User: The target is a DUF2490 domain-containing protein from Hymenobacter, or possibly one domain of it. The site spans several strands and loops, including the charged stretch P227 to E234.

Target: MQKSTPFLWRGTMLLASLMLRMLHPASAQQTPRPAMRSNVSNAWLIFLSDTRLSKRWGIHAEAQVLRSRSSALGCQNVFRAGANYYVVDNLLLTGGYAYSQSALDGGLPGAPEHRLYQQVQLCDTKSRVQLQHRYRLEERWVQVQPGQQFIYLNRMRYQLRLTLPLIGKKLTEGVPFLVGSNEVFLGFGRNENKRLLQQNRAYLGLGYQITKAAAVEIGYLNQLVLPRQESRFEVNENVQFSLCFNPDLRPTASPATH

Starting nanobody: QVQLVESGGGLVQAGDSLRLSCAASGLTLSRFTVGWFRQAPGREREFVASILPNGRSTYGTDSVKGRFAISRDNAKNTMYLQMNSLKPEDTAVYYCAAAVLLPDDYYYVYWGQGTQVTVSS

Computed backbone of the complex, before any changes:
């Protein structure tokens, strides 16, 4: 069915997994098989938050728990916090700090990582489709061995994200939506090899706008990793769960009586 | 405290086979991505092969794939590179290496001193 679509080769593995599950044996002997636990090797749990505090300022926060059983990447936790500056309605600047640590499966503790990041986010809407461009520059300090000096790495990230409400024209409370994104990771600097591309993430998901501020998503993430020191690549297929929380805490117009 | 020691290099004739060994101390190889690199005189170091903790092997070029085989003996904490049908262009210093996990990648941190492989025509 989808077997002749080479650009979706990584996505073909997801379709094959779904077909295998749909071909679940109608055999006489069946064990309980929750769709998530028995057939999924990797799971990503994501929290994203942009809290707007005023016309110009807000807080950016992320928490990510990346669970992998079949990948050399293991398990990873990422925590991020920053200040948002709203330049105009469709342009957002962010600067902040992130901490990341890996949890090795059955092995040594993973390398802790400290990041400073700078981010530009551009939003546009054409017809019913919300379009988001995100440029993120990261300065990374990674301690590869306990007690050793940190290795410094530079990384640029670009993400394109598309969101389509499945009912109506806007993402209002109670609206399901379709979301897709692609993100490229470019590594550079003294401690990187000469190949710029380090990682690609392709995501397709379904979401639900629970409240004005809160939405949830579930989707498929195809992660392509090109290790810095090898001439090979690794493809990881993941189920991603996301919680997005974007409250608007700006004062009301009534404070003008002051 | 981590040491990787290569052995098994030498001078051989084109068409011969050779097996390199990498003995590790201070780490358990089965928990790491481990691999082989080589550097010929006047050239940049190039990736040859690796074996992941889950046992999957990868190879750098098509000419290496099919002639070379990487393997690991967990009981001896030793990695091997079986090199068959050797060619003069395989002449290089061969290094074993072990990678540590980075938050979204891995990075070869531990390196051996290298062993010379020379293939005469």
């Amino acid at each position: 069915m989808q077997k002749s679509t080479p650009f979706l080769w990584r996505g073909t593995m997801l379709l094959a997994s779904l077909m295998l599950r749909m071909l679940h044996p109608a055999s006489a002997q069946q064990t309980p098989r929750p769709a998530m636990r028995s057939n999924v090797s990797n799971a990503w749990l994501i929290f994203l938050s942009d809290t707007r505090l005023s016309k110009r300022w807000g807080i950016h926060a992320e928490a990510q728990v990346l669970r992998s059983r079949s990948s050399a990447l293991g398990c990873q936790n990422v925590f991020r916090a920053g200040a948002n500056y709203y330049v105009v309605d469709n342009l957002l600047l962010t600067g902040g700090y992130a901490y990341s640590q890996s949890a090795l499966d059955g092995g040594l503790p993973g390398a802790p990582e400290h990041r400073l990041y700078q981010q530009v986010q551009l939003c546009d809407t054409k017809s019913r489709v919300q379009l988001q461009h995100r440029y993120r520059l990261e300065e990374r300090w990674v301690q590869v061995q306990p007690g050793q000096q940190f290795i410094y790495l530079n990384r640029m990230r670009y993400q394109l994200r598309l969101t389509l409400p499945l009912i109506g024209k806007k993402l209002t409370e109670g609206v399901p939506f379709l979301v897709g994104s692609n993100e490229v990771f470019l590594g550079f600097g003294r401690n990187e090899n000469k190949r710029l591309l380090q990682q690609n993430r392709a995501y397709l998901g379904l979401g639900y706008q629970i409240t004005k501020a809160a939405a949830v998503e579930i989707g498929y993430l195809n992660q392509l990793v090109l290790p810095r020191q090898e001439s090979r690549f690794e493809v990881n297929e993941n189920v991603q769960f996301s919680l997005c929380f974007n409250p608007d805490l700006r004062p009301t117009a009534s404070p003008a009586t002051h | 405290q981590v040491q990787l020691v290569e052995s098994g290099g030498g001078l051989v004739q084109a068409g011969d086979s050779l097996r390199l060994s990498c003995a590790a101390s201070g780490l358990t190889l089965s928990r790491f991505t481990v691999g082989w690199f080589r550097q010929a005189p006047g050239r940049e170091r190039e990736f040859v092969a690796s074996i992941l903790p889950n046992g999957r092997s990868t190879y750098g070029t098509d000419s290496v794939k099919g002639r070379f085989a990487i393997s690991r003996d967990n009981a001896k904490n030793t990695m091997y590179l079986q090199m068959n049908s050797l060619k003069p262009e395989d002449t290089a210093v061969y290094y074993c290496a072990a990678a540590v996990l980075l938050p979204d990648d891995y990075y070869y941190v531990y390196w051996g001193q290298g062993t010379q492989v020379t293939v005469s025509s």

How should I read the results?

Advisor: All structures and outcomes come from prediction, with no binding measured. Numbering is sequential along each chain, and mutations are always in the nanobody.

User: The first round is L52R in CDR2, where leucine rests against target A72. What happens?

Advisor: Predicted binding stays about level, so the start remains the running best. Arginine forms salt bridges with target E230 and E234, but lost hydrogen bonds, including binder Y106's to E230, may offset them.

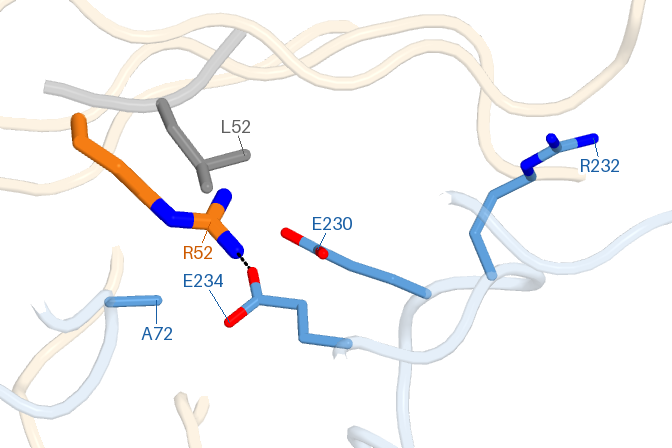
L52R near target A72, E230 and E234, with the old side chain gray, the new one orange and target residues blue. Only one of the repeated predictions is pictured each time, with dashes for its possible hydrogen bonds; some don't hold up in repeat predictions, and the text doesn't count them.

User: What about R56D/L101F? R56 in CDR2 grazes target E234, while L101 in CDR3 packs against target L73, S102 and L104.

Advisor: Little change in affinity is expected, and neither is kept. The pose shifts, leaving D56 without a steady partner and F101 only brushing the target. New packing on target L104 and L108 may compensate.

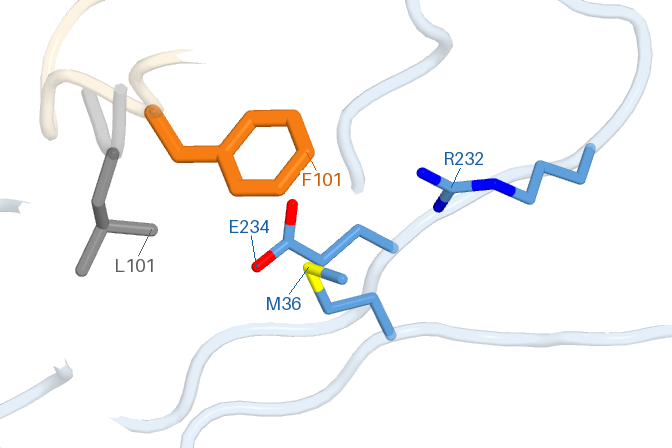
L101F near target M36, R232 and E234, with the old binder laid onto the new pose.

User: And L52W, again replacing the leucine beside target A72?

Advisor: It is predicted to diminish binding and is dropped. Tryptophan lies against target E234, the pose moves, and binder P103 loses its hold on target Q76 and E113. A rigid ring probably fits less easily here than leucine or flexible arginine.

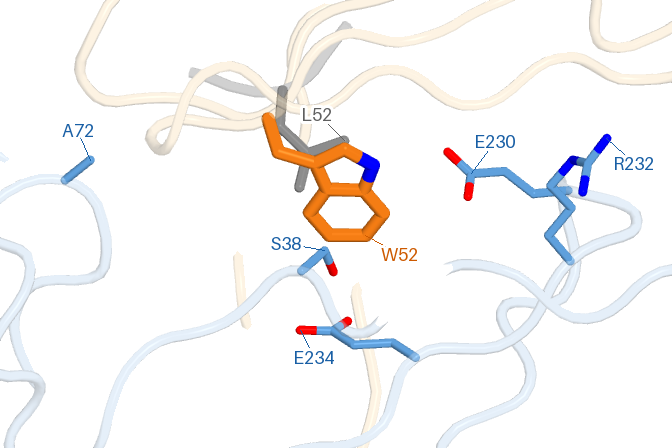
L52W among target A72, E230, R232 and E234.

User: Next is Y106L in CDR3. The tyrosine contacts target A72 and P227 and hydrogen-bonds to E230 and R232.

Advisor: Expected affinity hardly moves, and tyrosine stays. Leucine only skims that loop, suggesting that the ring and hydroxyl contribute less than their contacts imply.

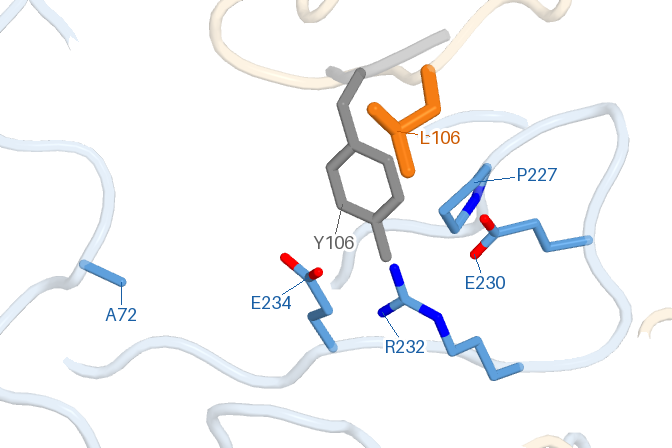
Y106L beside target A72, P227, E230 and R232.

User: How does Y107F fare? This CDR3 tyrosine sits against target I151 and Q229.

Advisor: Binding is predicted to hold steady, leaving the running best unchanged. Phenylalanine packs against target I151 and R228, so the hydroxyl seems dispensable.

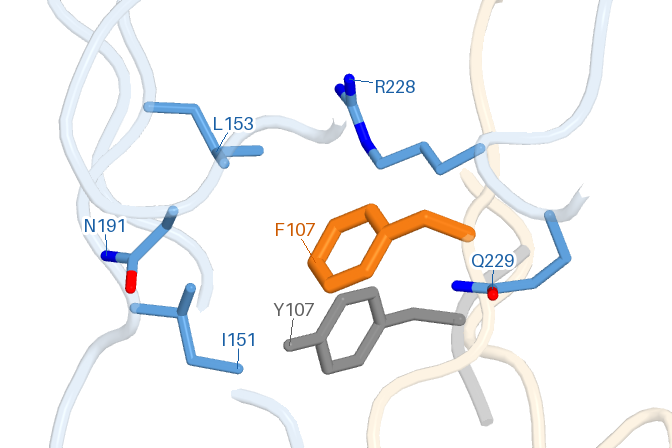
Y107F near target I151, R228 and Q229.

User: Now L102P/Y107F, both in CDR3. L102 touches target V142 and makes a backbone hydrogen bond to target S102; Y107 meets I151 and Q229.

Advisor: The pair is expected to reduce affinity and is discarded. The pose shifts, P102 loses both leucine contacts, and F107 leaves I151, packing on R228. Since Y107F alone is neutral, proline is the likely cause, at least in this combination: it lacks a backbone NH and restricts the loop's shape.

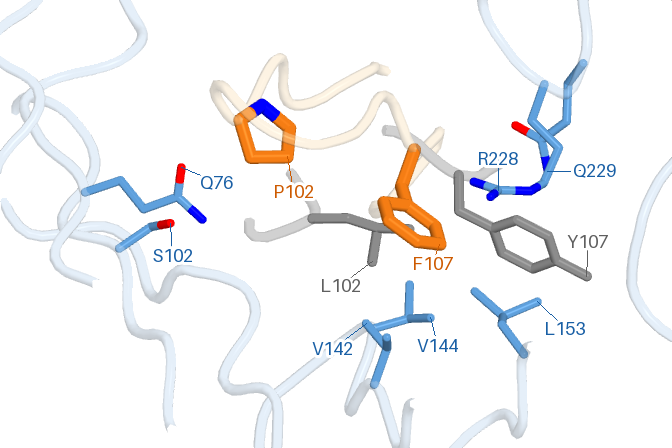
L102P/Y107F with target S102, V142 and R228.

User: What of S50R/P103A? S50 in CDR2 is at the fringe of target E230 and R232. P103 in CDR3 packs against target Q76, S100 and E113, its backbone hydrogen-bonding to Q76.

Advisor: Together they are predicted to boost binding and become the running best. R50 forms salt bridges with target E230 and E234, while A103 retains just the backbone bond. Charge pairing is a plausible reason, but neither mutation is tested alone.

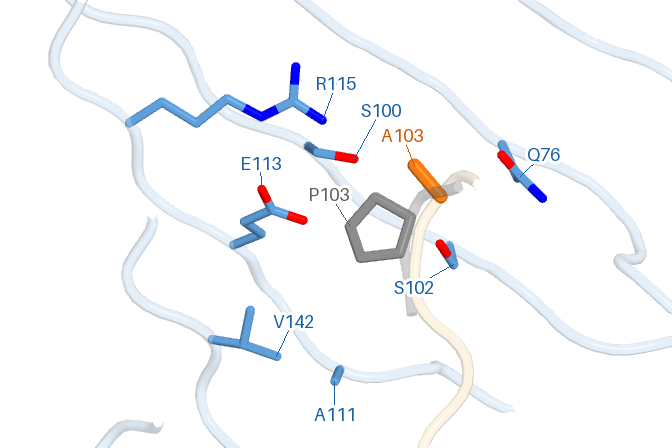
P103A near target Q76, S100 and E113.

User: On that design comes P53L/L101P. P53 in CDR2 touches target L104, and L101 touches target L73, S102 and L104.

Advisor: No real change in affinity is expected, so neither carries forward. Both new residues still reach target L104, which may be contact enough.

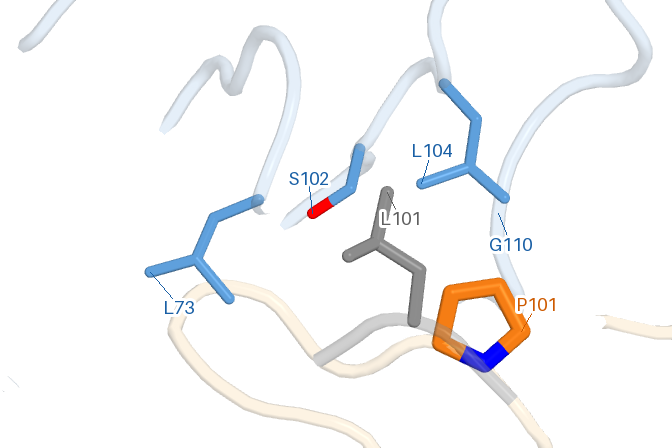
L101P near target L73, S102 and L104.

User: And N54H? This CDR2 asparagine lies against target D105 and hydrogen-bonds to it.

Advisor: Predicted binding is much the same, and asparagine stays. Histidine bonds to the backbone of target D105 and leans on L108, apparently an even trade.

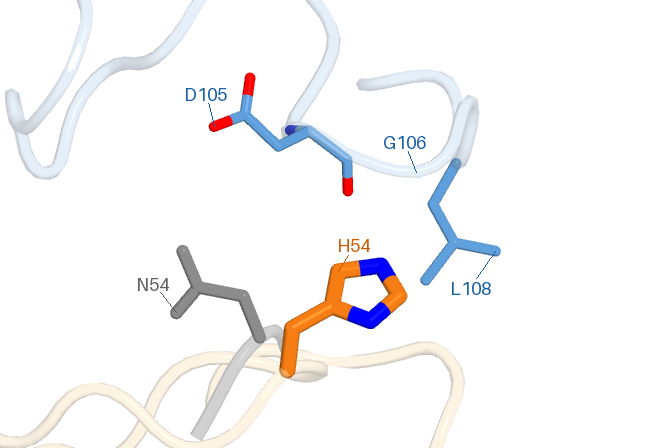
N54H beside target D105, G106 and L108.

User: Then A103P/Y107L. A103's backbone bonds to target Q76. Y107 now packs against target I151, N191 and R228 and hydrogen-bonds to N191's backbone.

Advisor: Affinity is expected to stay similar; the pair is not kept. Proline packs against Q76, and leucine against target I151 and L153, a suitably hydrophobic surface. Restoring proline without evident cost hints that R50 drives the earlier gain, though Y107L clouds the comparison.

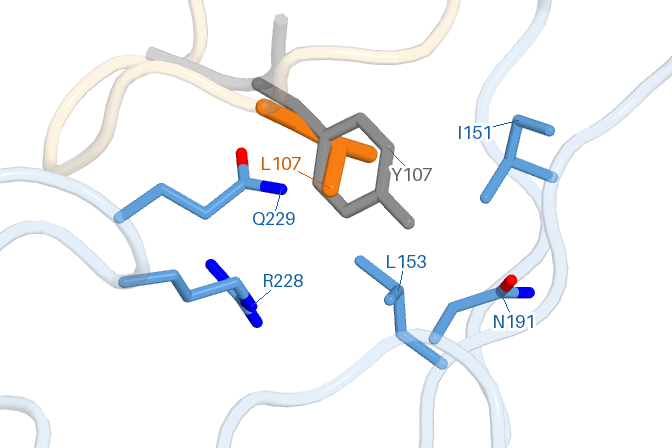
Y107L near target I151, L153 and N191.

User: What does P53L do alone, replacing the proline against target L104?

Advisor: It leaves predicted binding essentially unchanged and is set aside. Leucine touches the same residue, so either nonpolar side chain seems to serve.

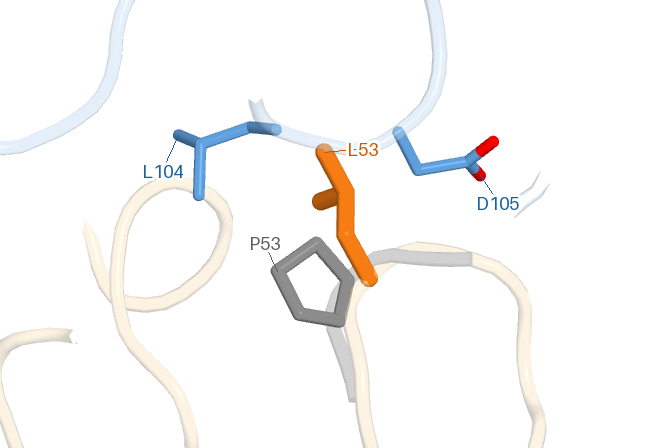
P53L beside target L104 and D105.

User: How about T33A in CDR1, where threonine has no steady target contact?

Advisor: This is expected to enhance affinity and joins the running best. Alanine has no steady contact either. Binder P53 gains packing on target L108, while R50 loses its bridge to E234. The contacts don't explain the gain.

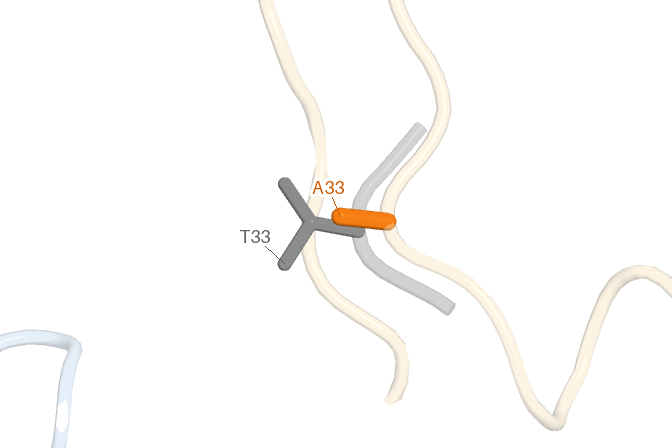
T33A, with no target residue close enough to draw.

User: Next, Y106R. At this stage the tyrosine packs against target A72.

Advisor: The prediction is a boost in binding, making this the running best. R106 forms salt bridges with target E230 and E234, and binder R50 regains E234. Since leucine here is neutral on the starting design, positive charge probably matters more than removing the ring. Placement seems important too, as L52R reaches the same glutamates without benefit.

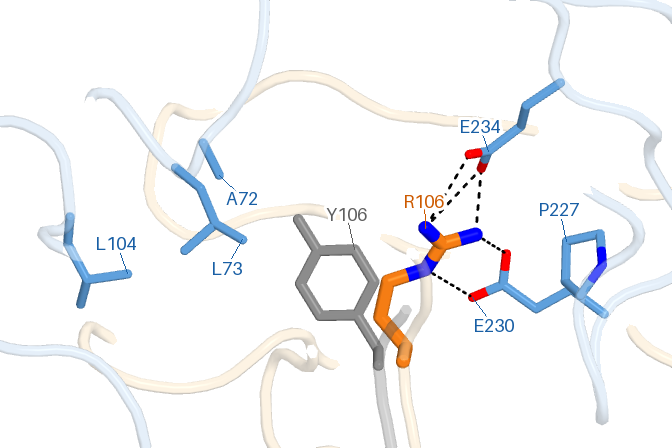
Y106R near target A72, E230 and E234.

User: What about D105S in CDR3? The binder's aspartate packs against target P227, forms a salt bridge with R228 and hydrogen-bonds to its backbone.

Advisor: Serine is predicted to diminish binding, so aspartate stays. S105 makes only glancing contact with that loop, and framework contacts with target Q229 and S231 disappear. The carboxylate probably helps secure the loop.

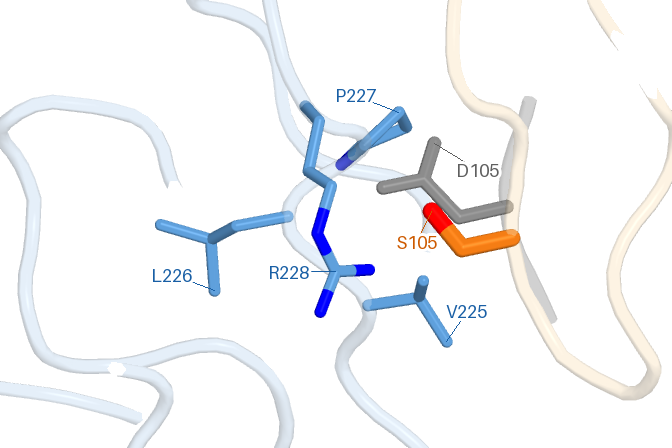
D105S beside target V225, L226, P227 and R228.

User: And Y108D in CDR3? The tyrosine packs against target Q229 and E230, hydrogen-bonding to E230 and, through its backbone, to Q229.

Advisor: It is expected to reduce affinity sharply and is discarded. The model finds no reliable binding arrangement, so new contacts can't be described. Losing the ring and placing negative charge near E230 could both contribute.

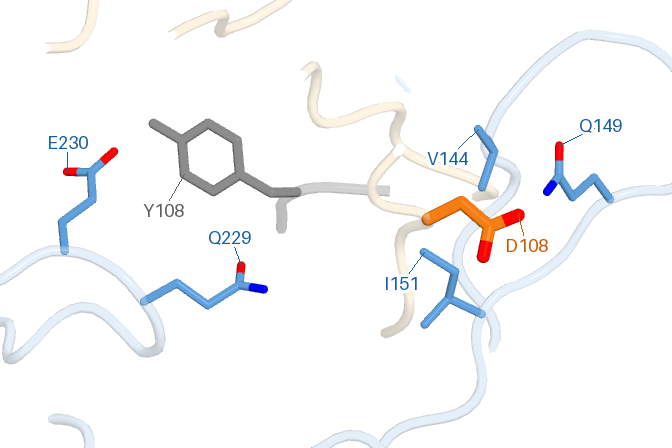
Y108D near target Q229 and E230, with the variant laid onto the earlier design's pose.

User: Which design is best overall?

Advisor: The one carrying T33A/S50R/P103A/Y106R. Its predicted binding is far better than the start's, and its interface is modelled with confidence.

Final nanobody: QVQLVESGGGLVQAGDSLRLSCAASGLTLSRFAVGWFRQAPGREREFVARILPNGRSTYGTDSVKGRFAISRDNAKNTMYLQMNSLKPEDTAVYYCAAAVLLADDRYYVYWGQGTQVTVSS

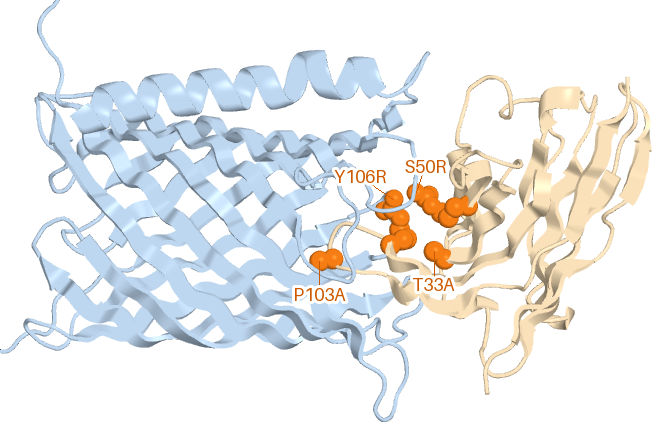
The whole final complex, with the target pale blue, the binder pale orange and side chains differing from the start as orange spheres.

User: So what does this target want from a binder?

Advisor: The predictions favor charge matching along the target's P227 to E234 stretch: binder arginines at 106 and probably 50 facing E230 and E234, aspartate at 105 facing R228, and tyrosine at 108 against Q229 and E230.

They also favor hydrophobic packing beside it, with binder L102 on target V142 and tyrosine, phenylalanine or leucine at 107 on target I151. Alanine is preferred to threonine at 33, for unclear reasons, while binder positions 53, 54 and 101 tolerate the changes tried.

The models argue against tryptophan at 52, serine at 105, probably proline at 102 and, most strongly, aspartate at 108.